# A nanobody against an arthropod alpha-actinin-like protein

The target is an arthropod alpha-actinin-like protein: MGELRGLKALEAWSRKATDGYKGVKVCNLTTSWRDGLAFCALIHHFRPDLIEFDSLTKENALFNNQLAFSVAAKHLGVTALLDAEDMVTCAEPDLWSVATYLSQFYEVFEGSKHRTTTTDKPSTQPSNH

The starting nanobody, numbered sequentially along its chain, is: QVQLQESGGGLVQAGGSLRLSCAASGSIFSIQGMGWYRQAPGKQRELVAHSDSGGSTYYADSVKGRFTISRDNAKNTVYLQMNSLKPEDTAVYYCNALIELRSGKARAYWGQGTQVTVSS

Folding the sequences together gives this model.
Amino acid sequence: MGELRGLKALEAWSRKATDGYKGVKVCNLTTSWRDGLAFCALIHHFRPDLIEFDSLTKENALFNNQLAFSVAAKHLGVTALLDAEDMVTCAEPDLWSVATYLSQFYEVFEGSKHRTTTTDKPSTQPSNH
Amino acid sequence: QVQLQESGGGLVQAGGSLRLSCAASGSIFSIQGMGWYRQAPGKQRELVAHSDSGGSTYYADSVKGRFTISRDNAKNTVYLQMNSLKPEDTAVYYCNALIELRSGKARAYWGQGTQVTVSS
Repeated sequence: MGELRGLKALEAWSRKATDGYKGVKVCNLTTSWRDGLAFCALIHHFRPDLIEFDSLTKENALFNNQLAFSVAAKHLGVTALLDAEDMVTCAEPDLWSVATYLSQFYEVFEGSKHRTTTTDKPSTQPSNH
Repeated sequence: QVQLQESGGGLVQAGGSLRLSCAASGSIFSIQGMGWYRQAPGKQRELVAHSDSGGSTYYADSVKGRFTISRDNAKNTVYLQMNSLKPEDTAVYYCNALIELRSGKARAYWGQGTQVTVSS
């Protein structure tokens, strides 16, 4: 992946994070997410303690989405912005909705990495106010 | 840092109209899109409408034909014209923007919310 930006970078990130998961192939920010397996894979990749991925099947799309959304809200502070029934019934989920929801995962999983790179020592002498 | 400021909420009788506005300010490299979500008590936050950087719009089925989203890109501002309001539209309305940061990352930003109450 080259120097991707914006929504393309978000898509590429989610594709890499979910690579190797059975039944998951992220090709877009719309239809690839309908059955909920990609959401569950994304959570499992970073937090394997939260999802029993091997127990999931593509045919249980409603359950998969409900599980991902509830686990993410309860354990990761990711606000549920998508409706599980809409994901299952809508032939092409709204790009904006999925991207906005996924951007929350990016902040949770990659934001702390940025914070862990800061120095633990002050860089300046105490100032006189 | 990016801030979104909503205005235009309030109390209105059923059948009435309101216009919401939301301005984005701060360290903005590129706005990918702006839109509106709403959350009623005890319910999940839901998408109402959005407008992307290319001018494409989306509306939830429950508001189609009654609500109109528009943008002023020069002001980084989004508007929601809400006509034929129903009690079911009662919620806190949140402005939302998906913004490309200088780093290249896409991040969602939210306003503090504005209350819309539609009395029967």

All structures and binding effects described here are computed predictions, and none is an experimental measurement.

## CDR1, CDR3 and the target's N-terminal end

Trial 1, N96L/G104N, is predicted to destabilize the complex severely relative to the starting design, our initial baseline. In that design, binder N96 hydrogen-bonds to target W96, and binder G104 pairs backbone to backbone with target G6. Leucine cannot make a side-chain hydrogen bond, and asparagine may crowd a spot suited to glycine. The mutant cannot be placed reliably on the target, so both explanations are inferences.

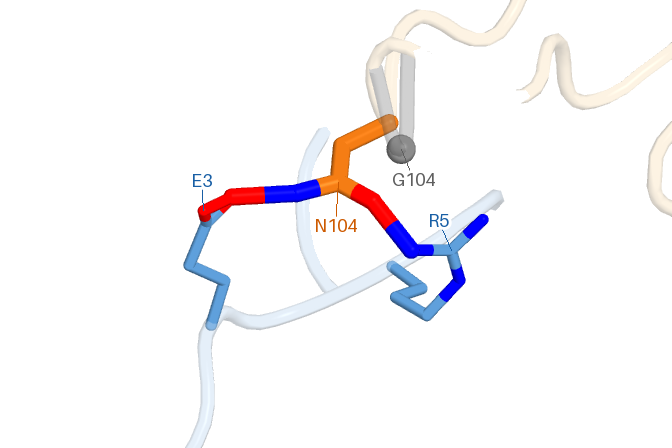
G104N is shown near target E3 and R5, with the old side chain in gray, the new one in orange and target residues in blue. Each close-up shows one of several predicted models, with close polar atoms joined by dashes; the text goes by what most predictions agree on, which may be fewer bonds.

With F29Y/L101G in trial 2, the nanobody is predicted to bind far more weakly. Binder Y29 still lies against target R5, as phenylalanine does, and adds a hydrogen bond to it. However, binder residues 101 and 102 both lose their backbone hydrogen bonds to R5. A glycine at 101 may leave this stretch of CDR3 too flexible to hold the arginine.

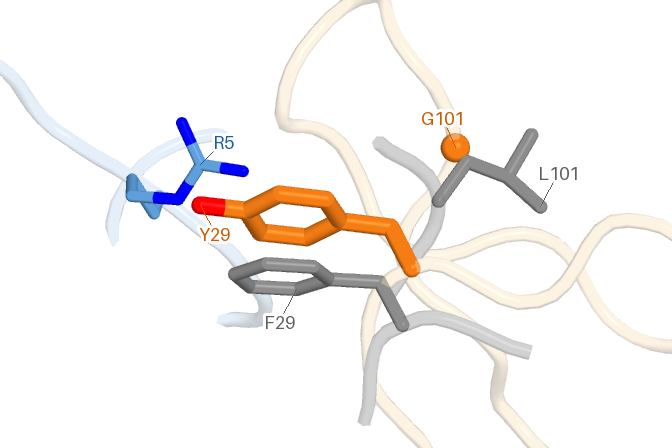
F29Y and L101G are shown with target R5.

Trial 3 makes F29I/A106V and leaves predicted binding essentially unchanged. Binder V106 extends alanine's contact with target G6 to L7 and L10. Against that, I29 has no lasting hold on target R5, while binder L98 and W110 lose touch with target L7 and T100, respectively. Gains and losses may cancel, and the baseline stays as it is.

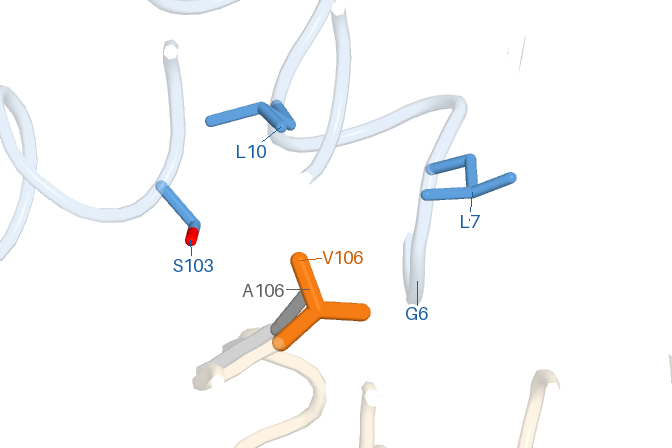
A106V is shown among target G6, L7, L10 and S103.

A97V/S103G, in trial 4, is predicted to destabilize the complex greatly. The contacts do not explain this: binder A97 makes no persistent contact, binder S103 only grazes target R5, and the mutant has no trustworthy bound structure. Extra bulk at the base of CDR3, or extra flexibility within it, might disturb the loop's shape.

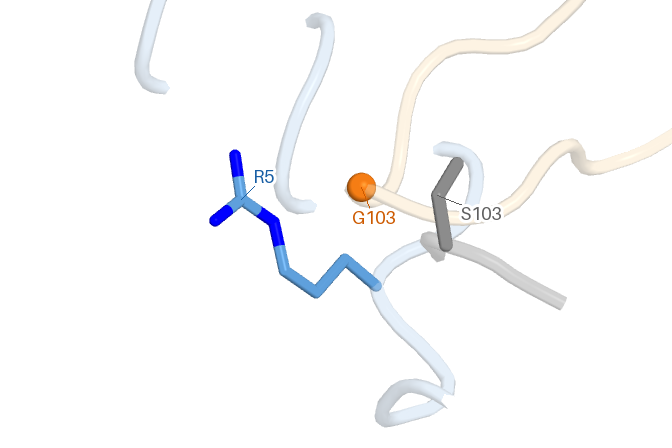
S103G is shown beside target R5.

## CDR3 between target R5 and Y106

In trial 5, R102E/K105V is predicted to stabilize the complex. Binder V105 keeps lysine's contact with target Y106 and also reaches L10, and binder A106 gains a backbone hydrogen bond with target G6. Meanwhile, position 102 loses its backbone bond to target R5, and binder L98 leaves target L7. Valine plausibly suits this hydrophobic patch, and removing two positive charges may ease the approach to R5. Both mutations enter the baseline.

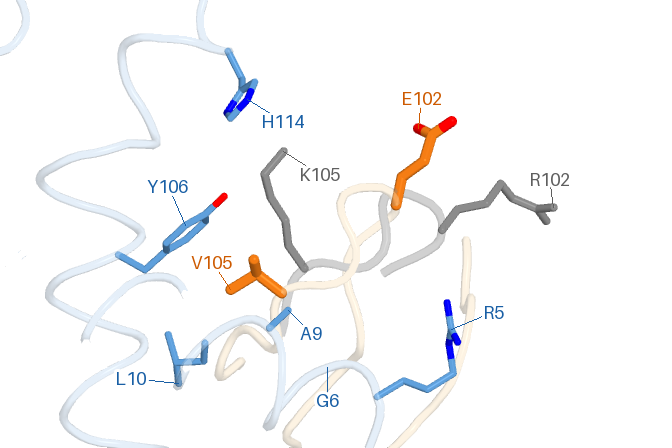
K105V and R102E are shown with target R5, G6, A9, L10, Y106 and H114.

Trial 6 adds Q32I/V105F, and the design is predicted to bind more tightly. Binder Q32 in CDR1 only brushes target G6 and W96, whereas isoleucine settles against L7. Binder F105 trades target L10 for A9 and W13 while keeping Y106, although the backbone bond from binder A106 to G6 disappears. Either new hydrophobic contact could account for the gain. Both mutations carry forward, and in this baseline binder E102 makes the backbone bond to target R5 again.

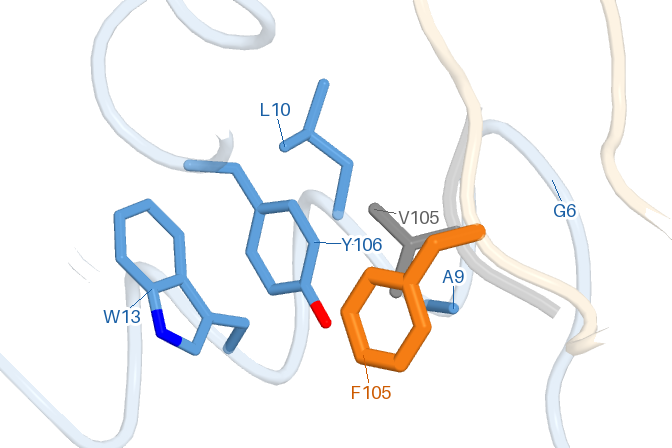
V105F is shown with target G6, A9, L10, W13 and Y106.

The I32V/F105L mutant of trial 7 is predicted to bind more weakly. Binder V32 still meets target L7, but L105 retains only target Y106, giving up A9 and W13. Binder L98 picks up target A99, apparently too little to compensate. Both side chains shrink, so reduced hydrophobic burial at either site is a plausible cause.

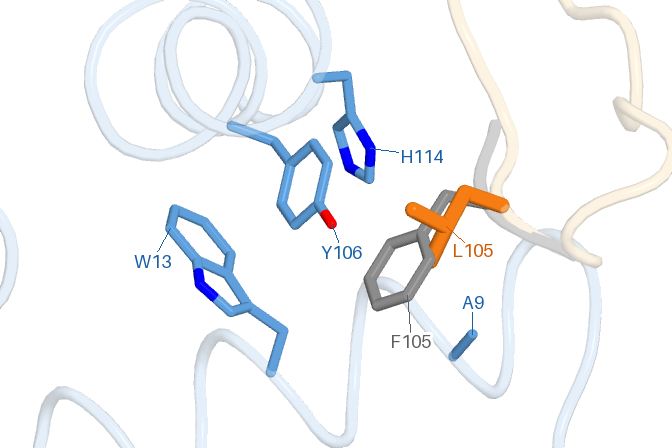
F105L is shown near target A9, W13, Y106 and H114.

For trial 8, L101K/G104R, the prediction is a strongly destabilized complex. Binder R104 preserves the backbone bond to target G6 but presses a positive charge against target R5. Binder residues 101 and 102 both lose their backbone bonds to R5, and a new contact between binder F105 and target L10 does not make up for it. Electrostatic repulsion probably contributes, since both mutations bring positive charge near that arginine.

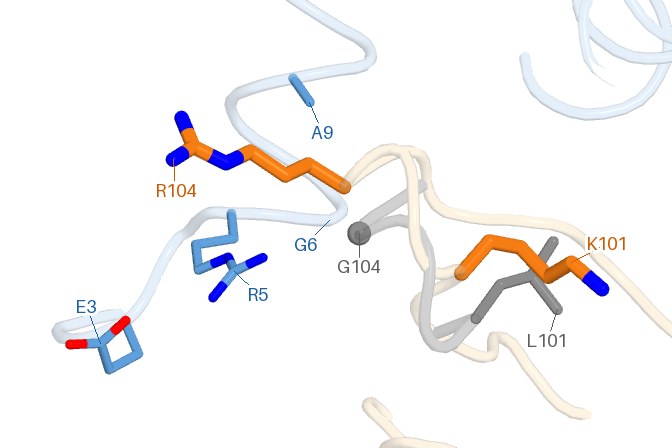
G104R and L101K are shown with target E3, R5, G6 and A9.

## The face around target D94, W96 and E107

Trial 9, F29Y/L98N, is predicted to bind much more weakly and yields no dependable bound arrangement. In the baseline, binder F29 rests on target R5 and binder L98 on target W96. A polar asparagine would likely be a poor substitute for leucine against that indole ring. Y29 also features in the large predicted loss of trial 2, however, so the tyrosine may share the blame.

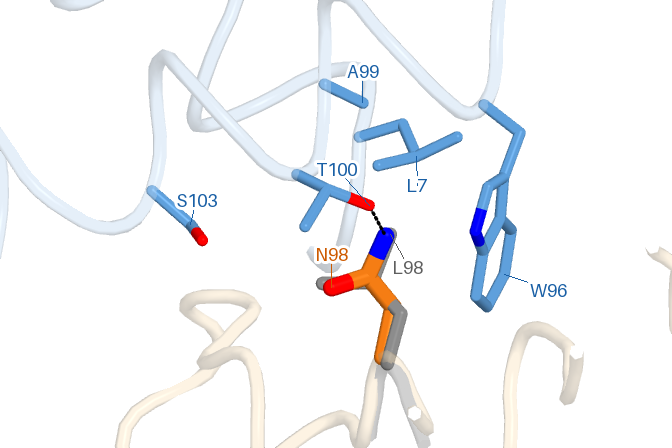
L98N is shown among target L7, W96, A99, T100 and S103.

Y58W/L101F is predicted to destabilize the complex in trial 10. In CDR2, binder W58 lies against target D94 just as tyrosine does, so the larger ring finds no new partner. Binder F101 merely skims target R5, without the backbone hydrogen bond seen with leucine. Glycine and lysine lose that bond too, which suggests that leucine helps position the backbone here.

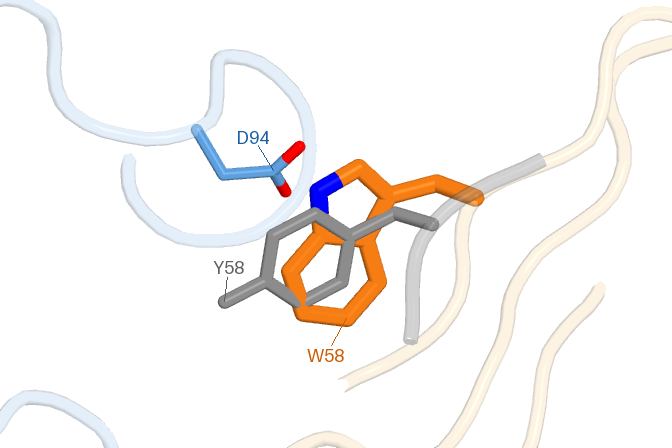
Y58W is shown next to target D94.

Weaker binding is predicted for trial 11, M34W/A108N. Binder position 34 has only marginal contact with target W96 before and after, and the same holds for position 108 with target T100 and S103. The visible change is that binder Y58 comes away from target D94. Position 34 usually points into a nanobody's core, so tryptophan may distort the fold, but the contacts say little about the cause.

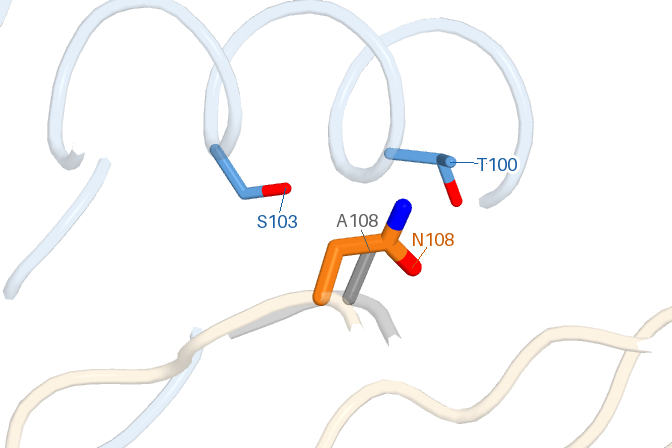
A108N is shown near target T100 and S103.

Trial 12 introduces F29V/R107S, which is predicted to destabilize the complex. Binder R107 forms a salt bridge with target E107, whereas the short, neutral serine hardly reaches it. Binder V29 gives up the contact with target R5, binder E100 leaves target G6, and binder E102 loses its backbone bond to R5. The salt bridge is a likely part of the cost, though the loosening around R5 could matter as much.

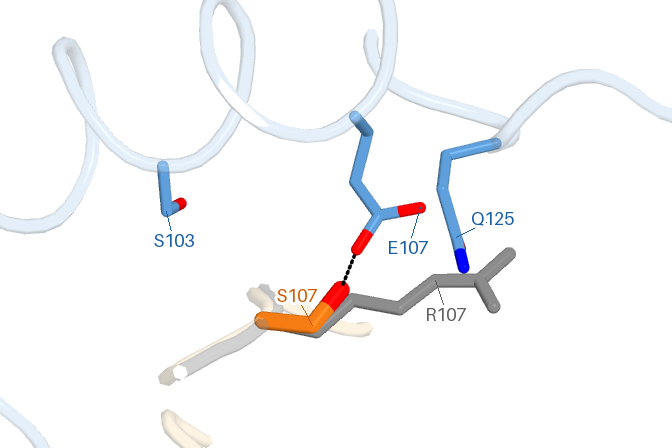
R107S is shown with target S103, E107 and Q125.

## CDR3 along target G6 and L7

With E102D/F105K, the trial 13 design is predicted to bind more weakly. Binder D102 keeps both the negative charge and the backbone bond to target R5. Binder K105 touches target Y106 but abandons A9 and W13. Returning a charged side chain to this hydrophobic patch seems the likelier cause, consistent with trial 5.

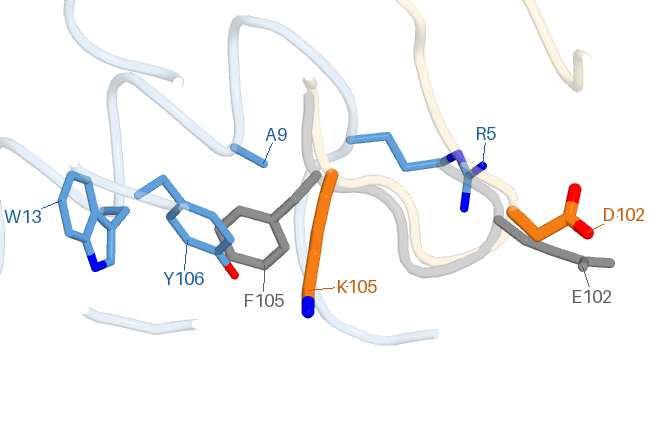
F105K and E102D are shown with target R5, A9, W13 and Y106.

Trial 14, I32L/G104A, is predicted to destabilize the complex. Binder L32 keeps target L7 and adds W96, while binder A104 retains the backbone bond to target G6 and now touches R5. Yet binder E102 loses its backbone bond to R5, as it does with arginine at 104. Even a methyl group may shift this part of the loop, although L32 could also contribute.

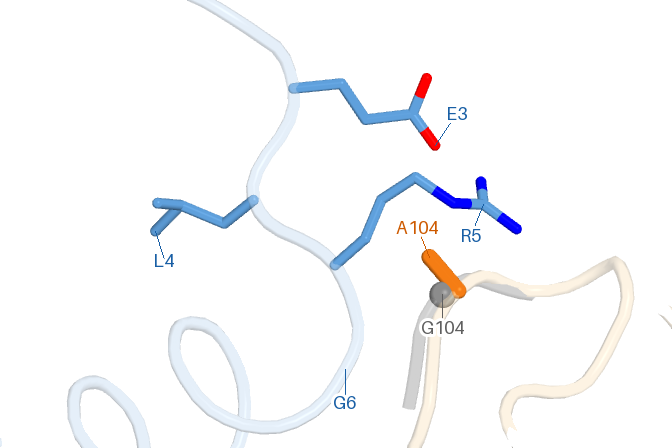
G104A is shown beside target E3, L4, R5 and G6.

In trial 15, F105V/A106V is predicted to bind more tightly. Binder V105 keeps only target Y106, releasing A9 and W13, while binder V106 adds target L7 to alanine's contact with G6. The aromatic ring at 105 is therefore dispensable in this setting. Closer packing on L7 may explain the gain, but A106V gives no net benefit alongside F29I in trial 3, so the credit belongs to the pair. This becomes the baseline.

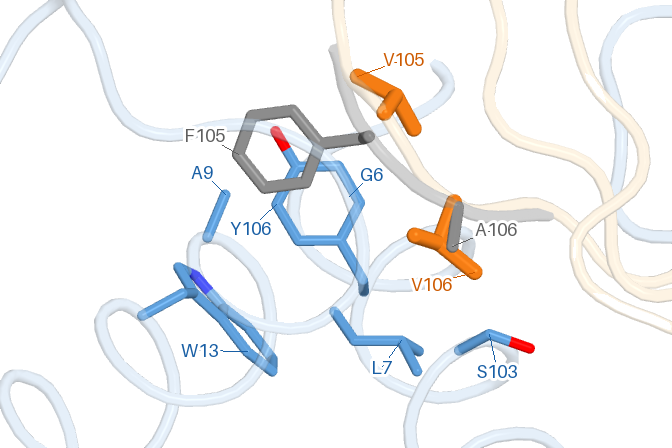
A106V and F105V are shown with target G6, L7, A9, W13, S103 and Y106.

## The interface as a whole

The best design overall is that of trial 15, which differs from the start by Q32I/R102E/K105V/A106V. Its modelled interface is confident, and it is predicted to bind far more tightly than the starting nanobody.

Its sequence is: QVQLQESGGGLVQAGGSLRLSCAASGSIFSIIGMGWYRQAPGKQRELVAHSDSGGSTYYADSVKGRFTISRDNAKNTVYLQMNSLKPEDTAVYYCNALIELESGVVRAYWGQGTQVTVSS

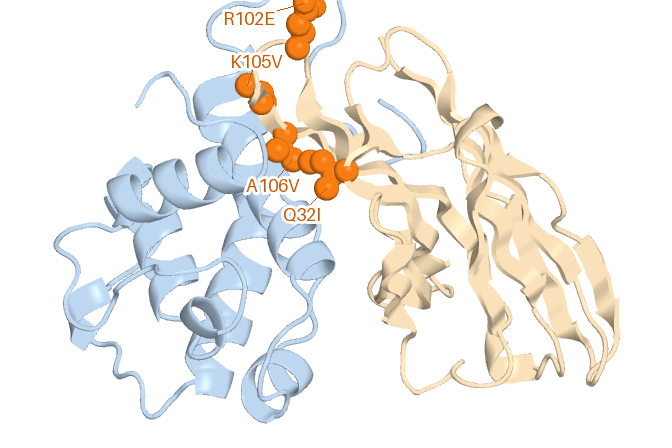
The final complex is shown with the target in pale blue, the binder in pale orange and the side chains that differ from the start as orange spheres.

Every trial changes two residues, so preferences at single positions remain inferences. Around target R5 and G6, the predictions favor a salt bridge from binder E100 and backbone hydrogen bonds from L101, E102 and G104. Every design that replaces L101 or G104 is predicted to bind more weakly. Beside this polar anchor they favor hydrophobic side chains: binder I32 and V106 on target L7, and valine or phenylalanine at 105 on target Y106.

The favored designs also keep binder N96 hydrogen-bonded to target W96, L98 against that same ring, R107 paired with target E107, and H50 and Y58 at target D94. Binder framework residues Y37, Q44, R45 and W110, none of them varied here, cover target A80 to L82.

The predictions argue against positive charge near target R5, lysine at binder 105, tyrosine at 29, and glycine at 101 or 103. They also disfavor added bulk at binder 34, 97 and 108, where little direct contact is at stake and the cost may lie in the nanobody's own shape.